Improving an antibody Fv against translation initiation factor IF-1

The target is translation initiation factor IF-1 from Actinomycetota: MSEKEQKIEVDGEVVESYKSGMYRIVLDNGHEALGYTAGKMRRYRIKILIGDRIKLELSPYDLTRGRIVYRYRESDGNVAQPPV

The starting Fv, with VH and VL each numbered sequentially, is: VH: QVQLQETGGGLVQPGASMKLSCKASGFSITLSIMYWVRQRPGQGLEWVAWITPSGSRTDYNDKVKGRATITRDTSSNTAYLQMSSLTSEDTAVYYCARSQKGGYYWGQGTTVTVSS VL: DIVLTQTPLTLPVSPGQRATISCRASQSLGILLLLFSQWYQQKPGQPPKLLVYWGSNLESGVPARFSGSGSGTDFTLTIHPVEPEDFATYFCQQLVRYPYTFGGGTKLEIK

The two are predicted to dock like this:
């Protein structure tokens, strides 16, 4: 079914980093998930630090983990972003 | 064991200020969004303020914006809500809450009564 | 702001029966409403207690007689069978669109 192809993109903040390459993310709505890097993030060696604001891609079938697809920078933070 | 304990409620005069405290134990407030939510007598729940895990972002309900400040002290693992210019419409039980998983986890609440 | 309208406001039921409480969003929020909706139980003099998160997941210690479900504009809490300890007020919450709002509450009463 096409449902397993749907992706949800949400913004959040990195609160912990694990040596497994996983991160604990608190989304703007308060939902907590594990994040990992893959694809372009890994290929371009984008570093993720505690306190970073990121975009997480979630499957509707597993809200507990997702792919970090973007790391916001300080200049991006000048754009009004919804708080949680 | 995760606990949230609110203090600082009581009877206050209209126009006065208050400062509520929320002592957290069993988790670090740097790992959750911290919320203040209130409930007027016999009524529903209304968010008041929140602060992000890093402390870098805060926001307030329009009804309190300009007269409310959410802060925290990470060394004592405590969040605070300060409000000024209180009116009878601010009479409520004030709950501290944290985000975890997919919902809010609540303290016992502290009652603020603004005398008419 | 998203307004959540709960129906009914008061729901009288007898123990052993089914109770269904509805929460309707003022705008269609699609599948996200199913995924980011919560239900809370509140008894007099107590704080709200999380029952259901992510639309249909039961919080630890919540009996299986509680269940959550929904669609793009509506989500529901079902209690079957109703037990005496379930008489309380129930609140829904949406975590889809800021500001994140609560429903007005449904008081479940003994019939």
């Amino acid at each position: 079914m096409s449902e397993k192809e749907q992706k949800i993109e949400v913004d959040g903040e990195v609160v912990e980093s694990y040596k497994s390459g996983m991160y604990r993310i608190v989304l703007d709505n308060g939902h907590e998930a594990l994040g990992y890097t893959a694809g372009k993030m890994r290929r371009y060696r984008i570093k993720i630090l505690i306190g970073d604001r990121i975009k997480l891609e979630l499957s509707p079938y597993d809200l507990t983990r997702g792919r970090i697809v973007y790391r916001y920078r300080e200049s991006d933070g000048n754009v009004a972003q919804p708080p949680v | 064991q995760v606990q949230l304990q609110e203090t600082g409620g009581g009877l206050v005069q209209p126009g006065a200020s208050m400062k509520l405290s929320c002592k957290a134990s069993g988790f670090s407030i740097t790992l959750s969004i911290m919320y203040w939510v209130r409930q007027r007598p016999g009524q529903g729940l209304e968010w008041v303020a929140w602060i992000t895990p890093s402390g870098s972002r805060t926001d307030y309900n329009d009804k309190v914006k300009g007269r409310a400040t959410i802060t925290r002290d990470t060394s004592s693992n405590t969040a605070y809500l300060q409000m000024s210019s209180l009116t009878s419409e601010d009479t409520a039980v004030y709950y501290c809450a944290r985000s975890q998983k997919g919902g809010y986890y609540w303290g016992q609440g502290t009652t603020v009564t603004v005398s008419s | 702001d998203i307004v959540l309208t709960q129906t009914p406001l008061t729901l009288p039921v007898s123990p052993g029966q089914r109770a269904t409480i509805s929460c309707r969003a003022s705008q269609s929020l699609g599948i996200l409403l199913l995924l980011f909706s919560q239900w809370y139980q509140q008894k007099p003099g107590q704080p709200p207690k999380l029952l259901v998160y992510w639309g249909s997941n039961l919080e630890s210690g919540v009996p299986a007689r509680f269940s959550g479900s929904g669609s793009g504009t509506d989500f529901t809490l079902t209690i079957h069978p109703v037990e005496p300890e379930d008489f309380a007020t129930y609140f829904c919450q949406q975590l889809v669109r800021y500001p994140y709002t609560f429903g007005g509450g449904t008081k479940l009463e003994i019939k």

The structures and binding effects described here, however plausible, are computed predictions and have not been measured.

Step 1 pairs VH P53H with VL L95M, and predicted affinity declines sharply. In the starting design, VH Pro53 rests against target Glu13, Val15 and Val26, while VL Leu95 lies against target Asn29 and hydrogen-bonds to it through its backbone. The variant cannot be placed reliably on the target, so there are no new contacts to explain the loss. The starting design remains the incumbent, the best design so far.

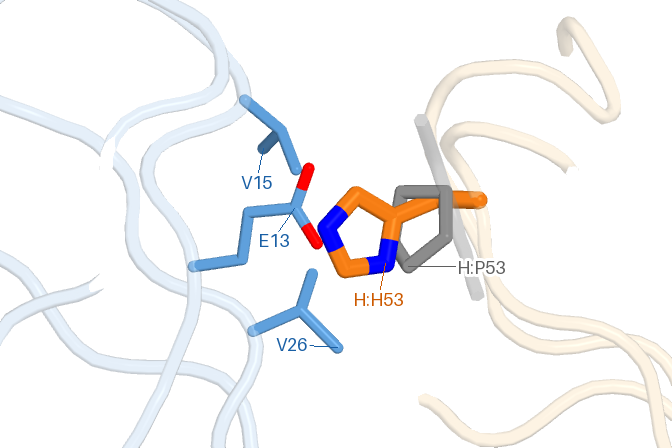
VH P53H beside target Glu13, Val15 and Val26, with the old side chain gray, the new one orange and target residues blue. These views use one predicted model apiece and draw its polar contacts as dashes; the text goes by what most predictions agree on, which may be fewer bonds.

In step 2, VH D59E, VH K101Y and VL L35I are predicted to weaken binding. VH Lys101 makes backbone hydrogen bonds to target His31 and Glu32, which tyrosine does not keep. VL Ile35 holds target Leu63 but lets go of Pro60, and VH residue 59 contributes little contact in either form. The lost bonds may be the cost, despite a new one from VH Gly102 to target Gly30. The changes are dropped.

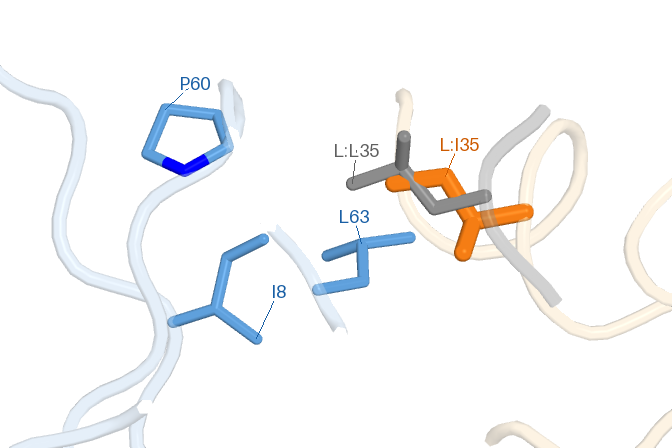
VL L35I beside target Ile8, Pro60 and Leu63.

Step 3, VH L31G with VH R57I, is a predicted regression from the incumbent. Glycine gives up the leucine's packing against target Val15 and Glu16. Isoleucine still meets target Arg53 but cannot replace the arginine's salt bridge to target Asp28. Either loss could matter, and the VH Lys101 backbone bonds also disappear.

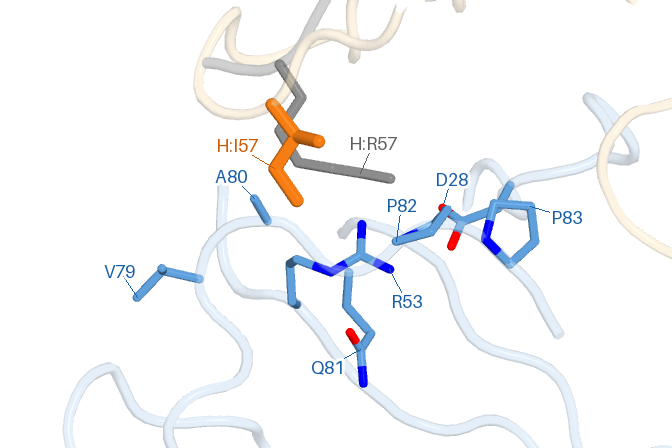
VH R57I beside target Asp28, Arg53, Val79 and Ala80.

Step 4 combines VL I31Q, W54S and L95Q, and the modelled interface is better than the incumbent's. VL Gln95 keeps the leucine's contacts with target Asn29, while its amide adds hydrogen bonds to that residue's backbone and to target His31. VL Ser54 gives up the tryptophan's hold on target His31, Leu63 and Thr64, and VL residue 31 stays peripheral. Elsewhere, VH Gly102 gains a backbone bond to target Gly30, and VH Leu31 loosens. The polar fit of VL Gln95 is a plausible source of the gain, though it is not tested alone. All three changes are carried forward.

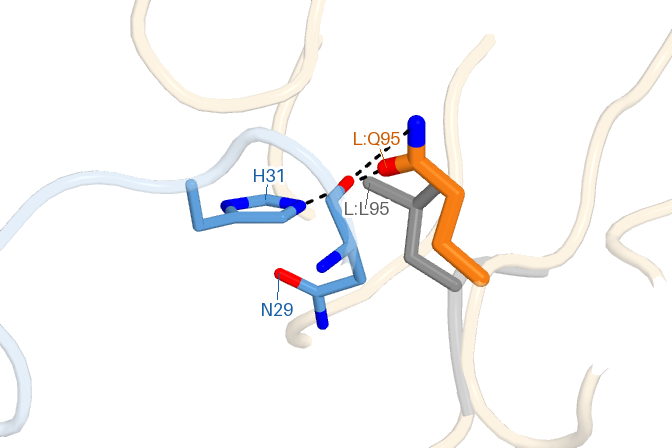
VL L95Q beside target Asn29 and His31.

For the step 5 variant, with VH R57L, VL L35F and VL F36S, predicted affinity falls steeply. VH Leu57 loses the salt bridge to target Asp28. VL Ser36 trades the aromatic ring's packing against target His31 for a hydrogen bond to Asn29, while VL Phe35 reaches His31 instead. The Fv shifts and VL Gln95 loses its backbone bond, suggesting that the removed side chains help to position it. The incumbent stays.

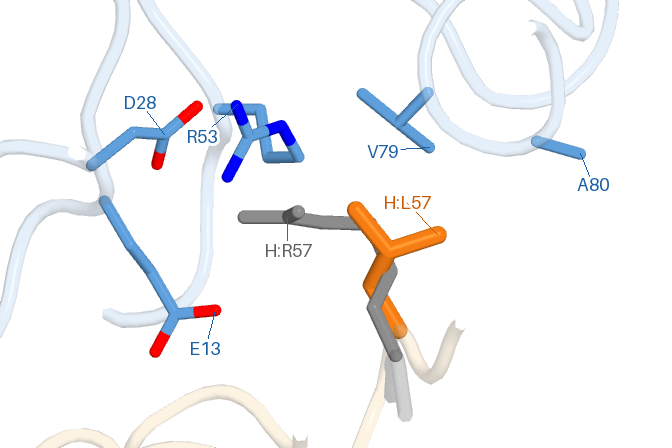
VH R57L beside target Glu13, Asp28 and Arg53.

In step 6, VH T52N, VL S54W and VL Q95S are predicted to leave binding about unchanged. VL Ser95 lacks the glutamine's extra bonds to target Asn29 and His31, but the restored VL Trp54 bonds to His31 and leans on target Leu63. VH Asn52 bonds to target Glu13, which threonine only grazed. Gains and losses appear to cancel, and the incumbent is kept.

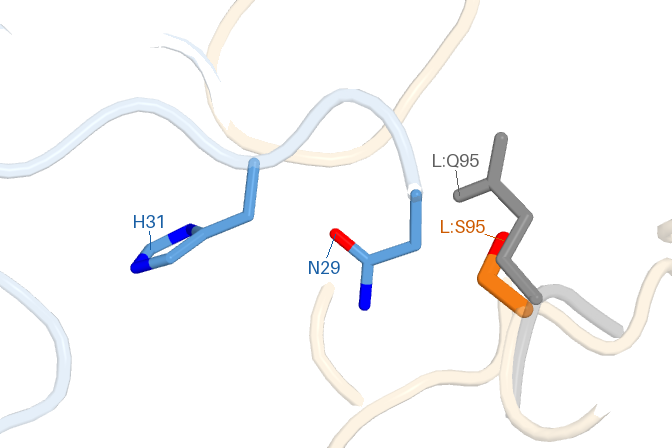
VL Q95S beside target Asn29 and His31.

Step 7, VH L31F with VL F36I and VL Y100F, is a large predicted regression. VH Phe31 gains packing against target Val15 and Glu16, but VL Ile36 leaves target His31 for Asn29, and VL Phe100 loses the tyrosine's contact with Asn29. Unchanged residues suffer too: VH Arg57 loses its salt bridge, and VL Gln95 loosens on Asn29. This wider disturbance of the target loop probably outweighs the added packing.

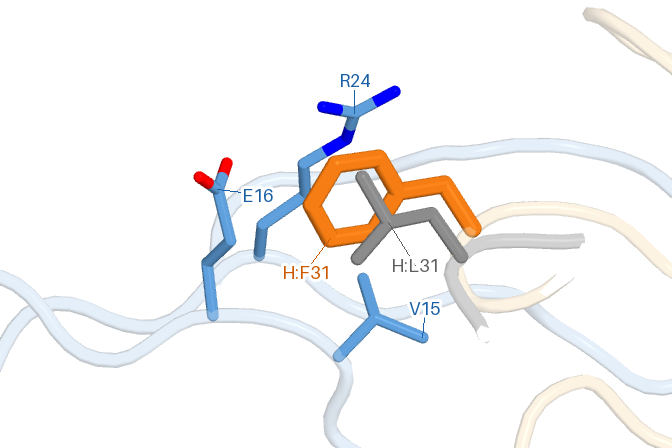
VH L31F beside target Val15, Glu16 and Arg24.

Step 8 introduces VH L31D and I33H, and the computed interface is worse than the incumbent's. VH residue 31 only skims the target before and after. VH His33 keeps the isoleucine's contact with target Val26 and adds hydrogen bonds to the backbone of target Leu27 and Asp28. These contacts do not explain the decline, although burying a polar group can cost more than its hydrogen bonds repay.

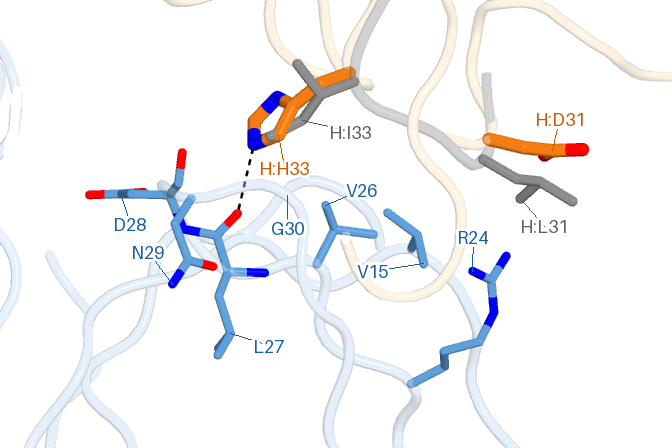
VH I33H and L31D beside target Val15, Val26, Leu27 and Asp28.

For the step 9 variant, with VH P53N, VL L32I and VL L35F, predicted affinity declines. VH Asn53 bonds to target Glu13 but abandons the proline's packing against target Val15 and Val26. Both VL changes keep their contacts and extend them, Ile32 to target Leu63 and Phe35 to target Thr64. Losing nonpolar cover over the valines is a reasonable suspect, and none of the changes is kept.

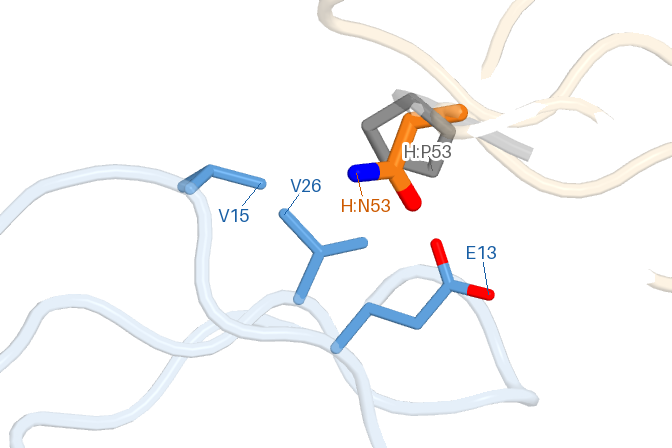
VH P53N beside target Glu13, Val15 and Val26.

In step 10, VH S54R and VL F36K are predicted to weaken binding greatly. VH Arg54 loses the serine's side-chain bond to target Glu13 and forms a salt bridge with target Glu74, while VL Lys36 loses the phenylalanine's packing against target His31. The Fv adopts a different pose, so the new salt bridge cannot be read as an addition to the old interface.

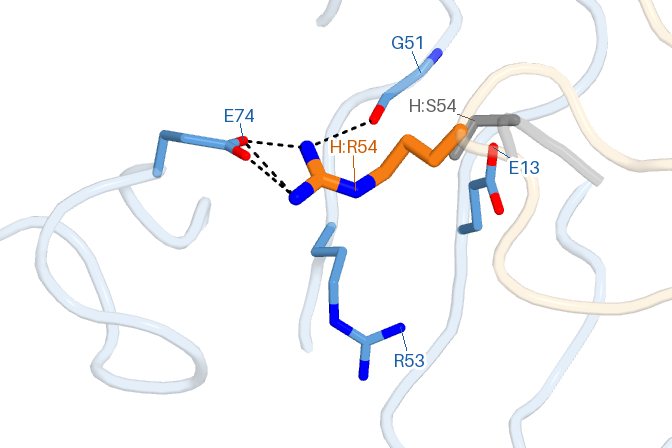
VH S54R beside target Glu13, Gly51, Arg53 and Glu74.

Step 11, VH R57E with VL L32Y, is a severe predicted setback. In the incumbent, VH Arg57 pairs with target Asp28 and VL Leu32 sits against target Ile8. No dependable binding pose emerges for the variant. Repulsion between the new glutamate and the aspartate would make chemical sense, but remains conjecture.

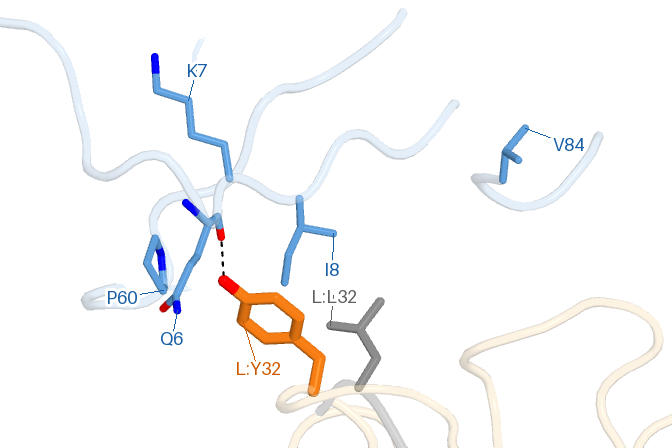
VL L32Y beside target Gln6, Lys7, Ile8 and Pro60.

Step 12 combines VH L31Y, VL L35M and VL F36N, and the modelled interface is far worse than the incumbent's. The replaced VH Leu31 makes only glancing contact, whereas VL Leu35 meets target Leu63 and VL Phe36 meets target His31. The variant's placement is too uncertain to interpret, though the result matches the other steps that remove VL Phe36.

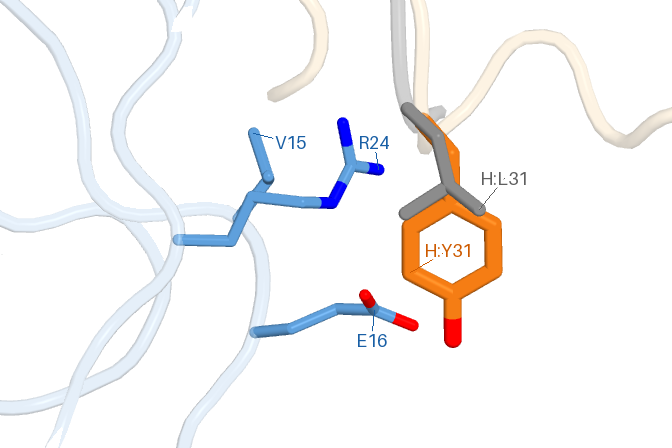
VH L31Y, laid onto the incumbent's pose, beside target Val15, Glu16 and Arg24.

For the step 13 variant, with VH S54L and VL Y100L, predicted affinity holds roughly steady. VH Leu54 keeps the backbone bond to target Glu13 and exchanges the serine's side-chain bond for packing against target Glu13, Val15 and Ile50. VL Leu100 falls away from target Asn29, and VL Gln95 loses its backbone bond. Added VH packing may offset the VL losses. The incumbent stays.

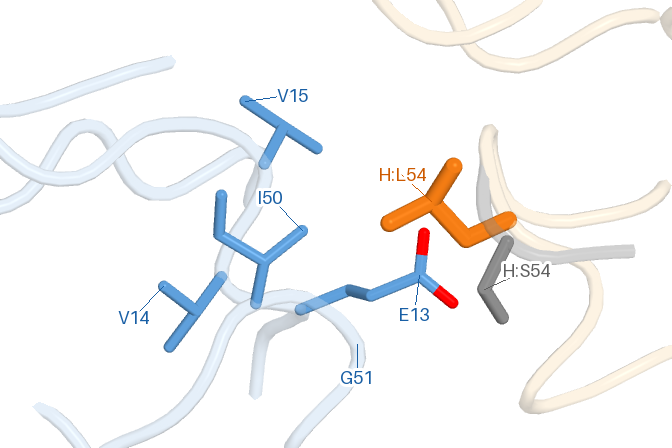
VH S54L beside target Glu13, Val15 and Ile50.

In step 14, VH T30Y, VH R57E and VL Y100N are predicted to weaken binding drastically. VH residue 30 merely brushes target Val15 in either form. VH Glu57 loses the salt bridge to target Asp28 and rests on target Val79, while VL Asn100 disengages from target Asn29. Because similar VL losses are tolerated in step 13, the charge reversal is the likelier cause.

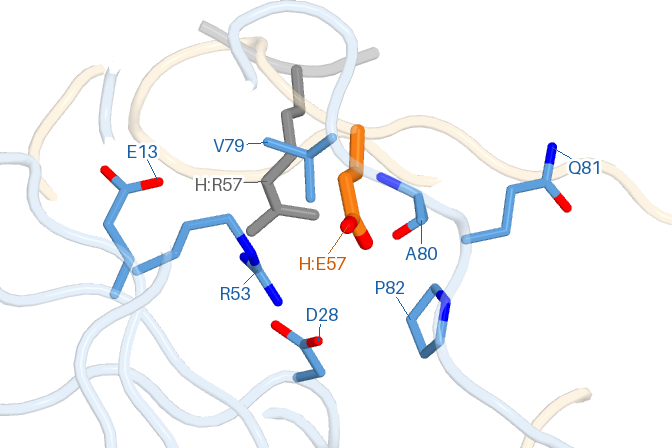
VH R57E beside target Glu13, Asp28, Arg53 and Val79.

Step 15, VH T52K with VL L35F, is a predicted improvement on the incumbent. Where threonine hardly reached target Glu13, VH Lys52 lies against Glu13 and Asp28, forming a salt bridge to the aspartate and a hydrogen bond to its backbone. VH Arg57 also gains a salt bridge to Glu13. VL Phe35 meets target Leu63, as leucine did. Added positive charge at this acidic patch probably explains the gain, although the changes are not separated. Both are kept.

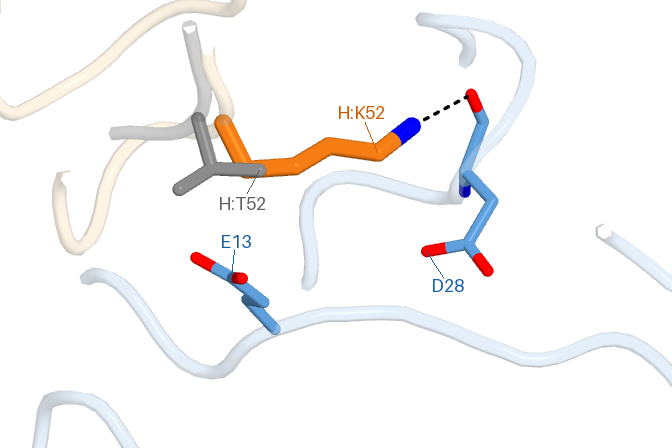
VH T52K beside target Glu13 and Asp28.

The best design carries VH T52K and VL I31Q, L35F, W54S and L95Q. It has a confidently modelled interface and is predicted to bind far better than the starting Fv.

Its sequence is: VH: QVQLQETGGGLVQPGASMKLSCKASGFSITLSIMYWVRQRPGQGLEWVAWIKPSGSRTDYNDKVKGRATITRDTSSNTAYLQMSSLTSEDTAVYYCARSQKGGYYWGQGTTVTVSS VL: DIVLTQTPLTLPVSPGQRATISCRASQSLGQLLLFFSQWYQQKPGQPPKLLVYSGSNLESGVPARFSGSGSGTDFTLTIHPVEPEDFATYFCQQQVRYPYTFGGGTKLEIK

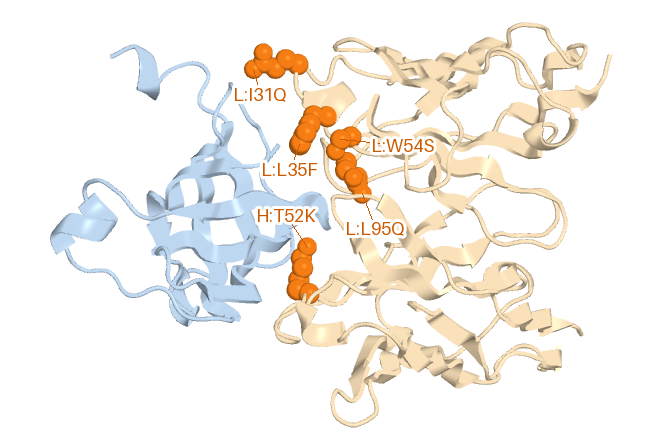
The final complex, with the target pale blue, the Fv pale orange and side chains that differ from the start as orange spheres.

The predictions favor a binder that surrounds the target's Asp28 to His31 segment and the neighboring Glu13. On the acidic side, they favor long, positive side chains, VH Lys52 and Arg57, next to nonpolar VH Ile33 and Pro53 over the patch formed by target Val15 and Val26. At target Asn29 and His31, they favor the hydrogen-bonding amide of VL Gln95 and the aromatic ring of VL Phe36, supported by backbone bonds from VH Lys101 and Gly102 to target His31 and Gly30. Hydrophobic residues at VL 32 and 35 cover target Ile8 and Leu63.

The changes to avoid are replacing VH Arg57, especially with an acid, removing the ring of VL Phe36, and making VH 33 or 53 polar, even when a new hydrogen bond results. VH 54, VL 54 and VL 100 appear more forgiving when other contacts compensate. Since every step alters several residues, each of these preferences is an inference from combined changes.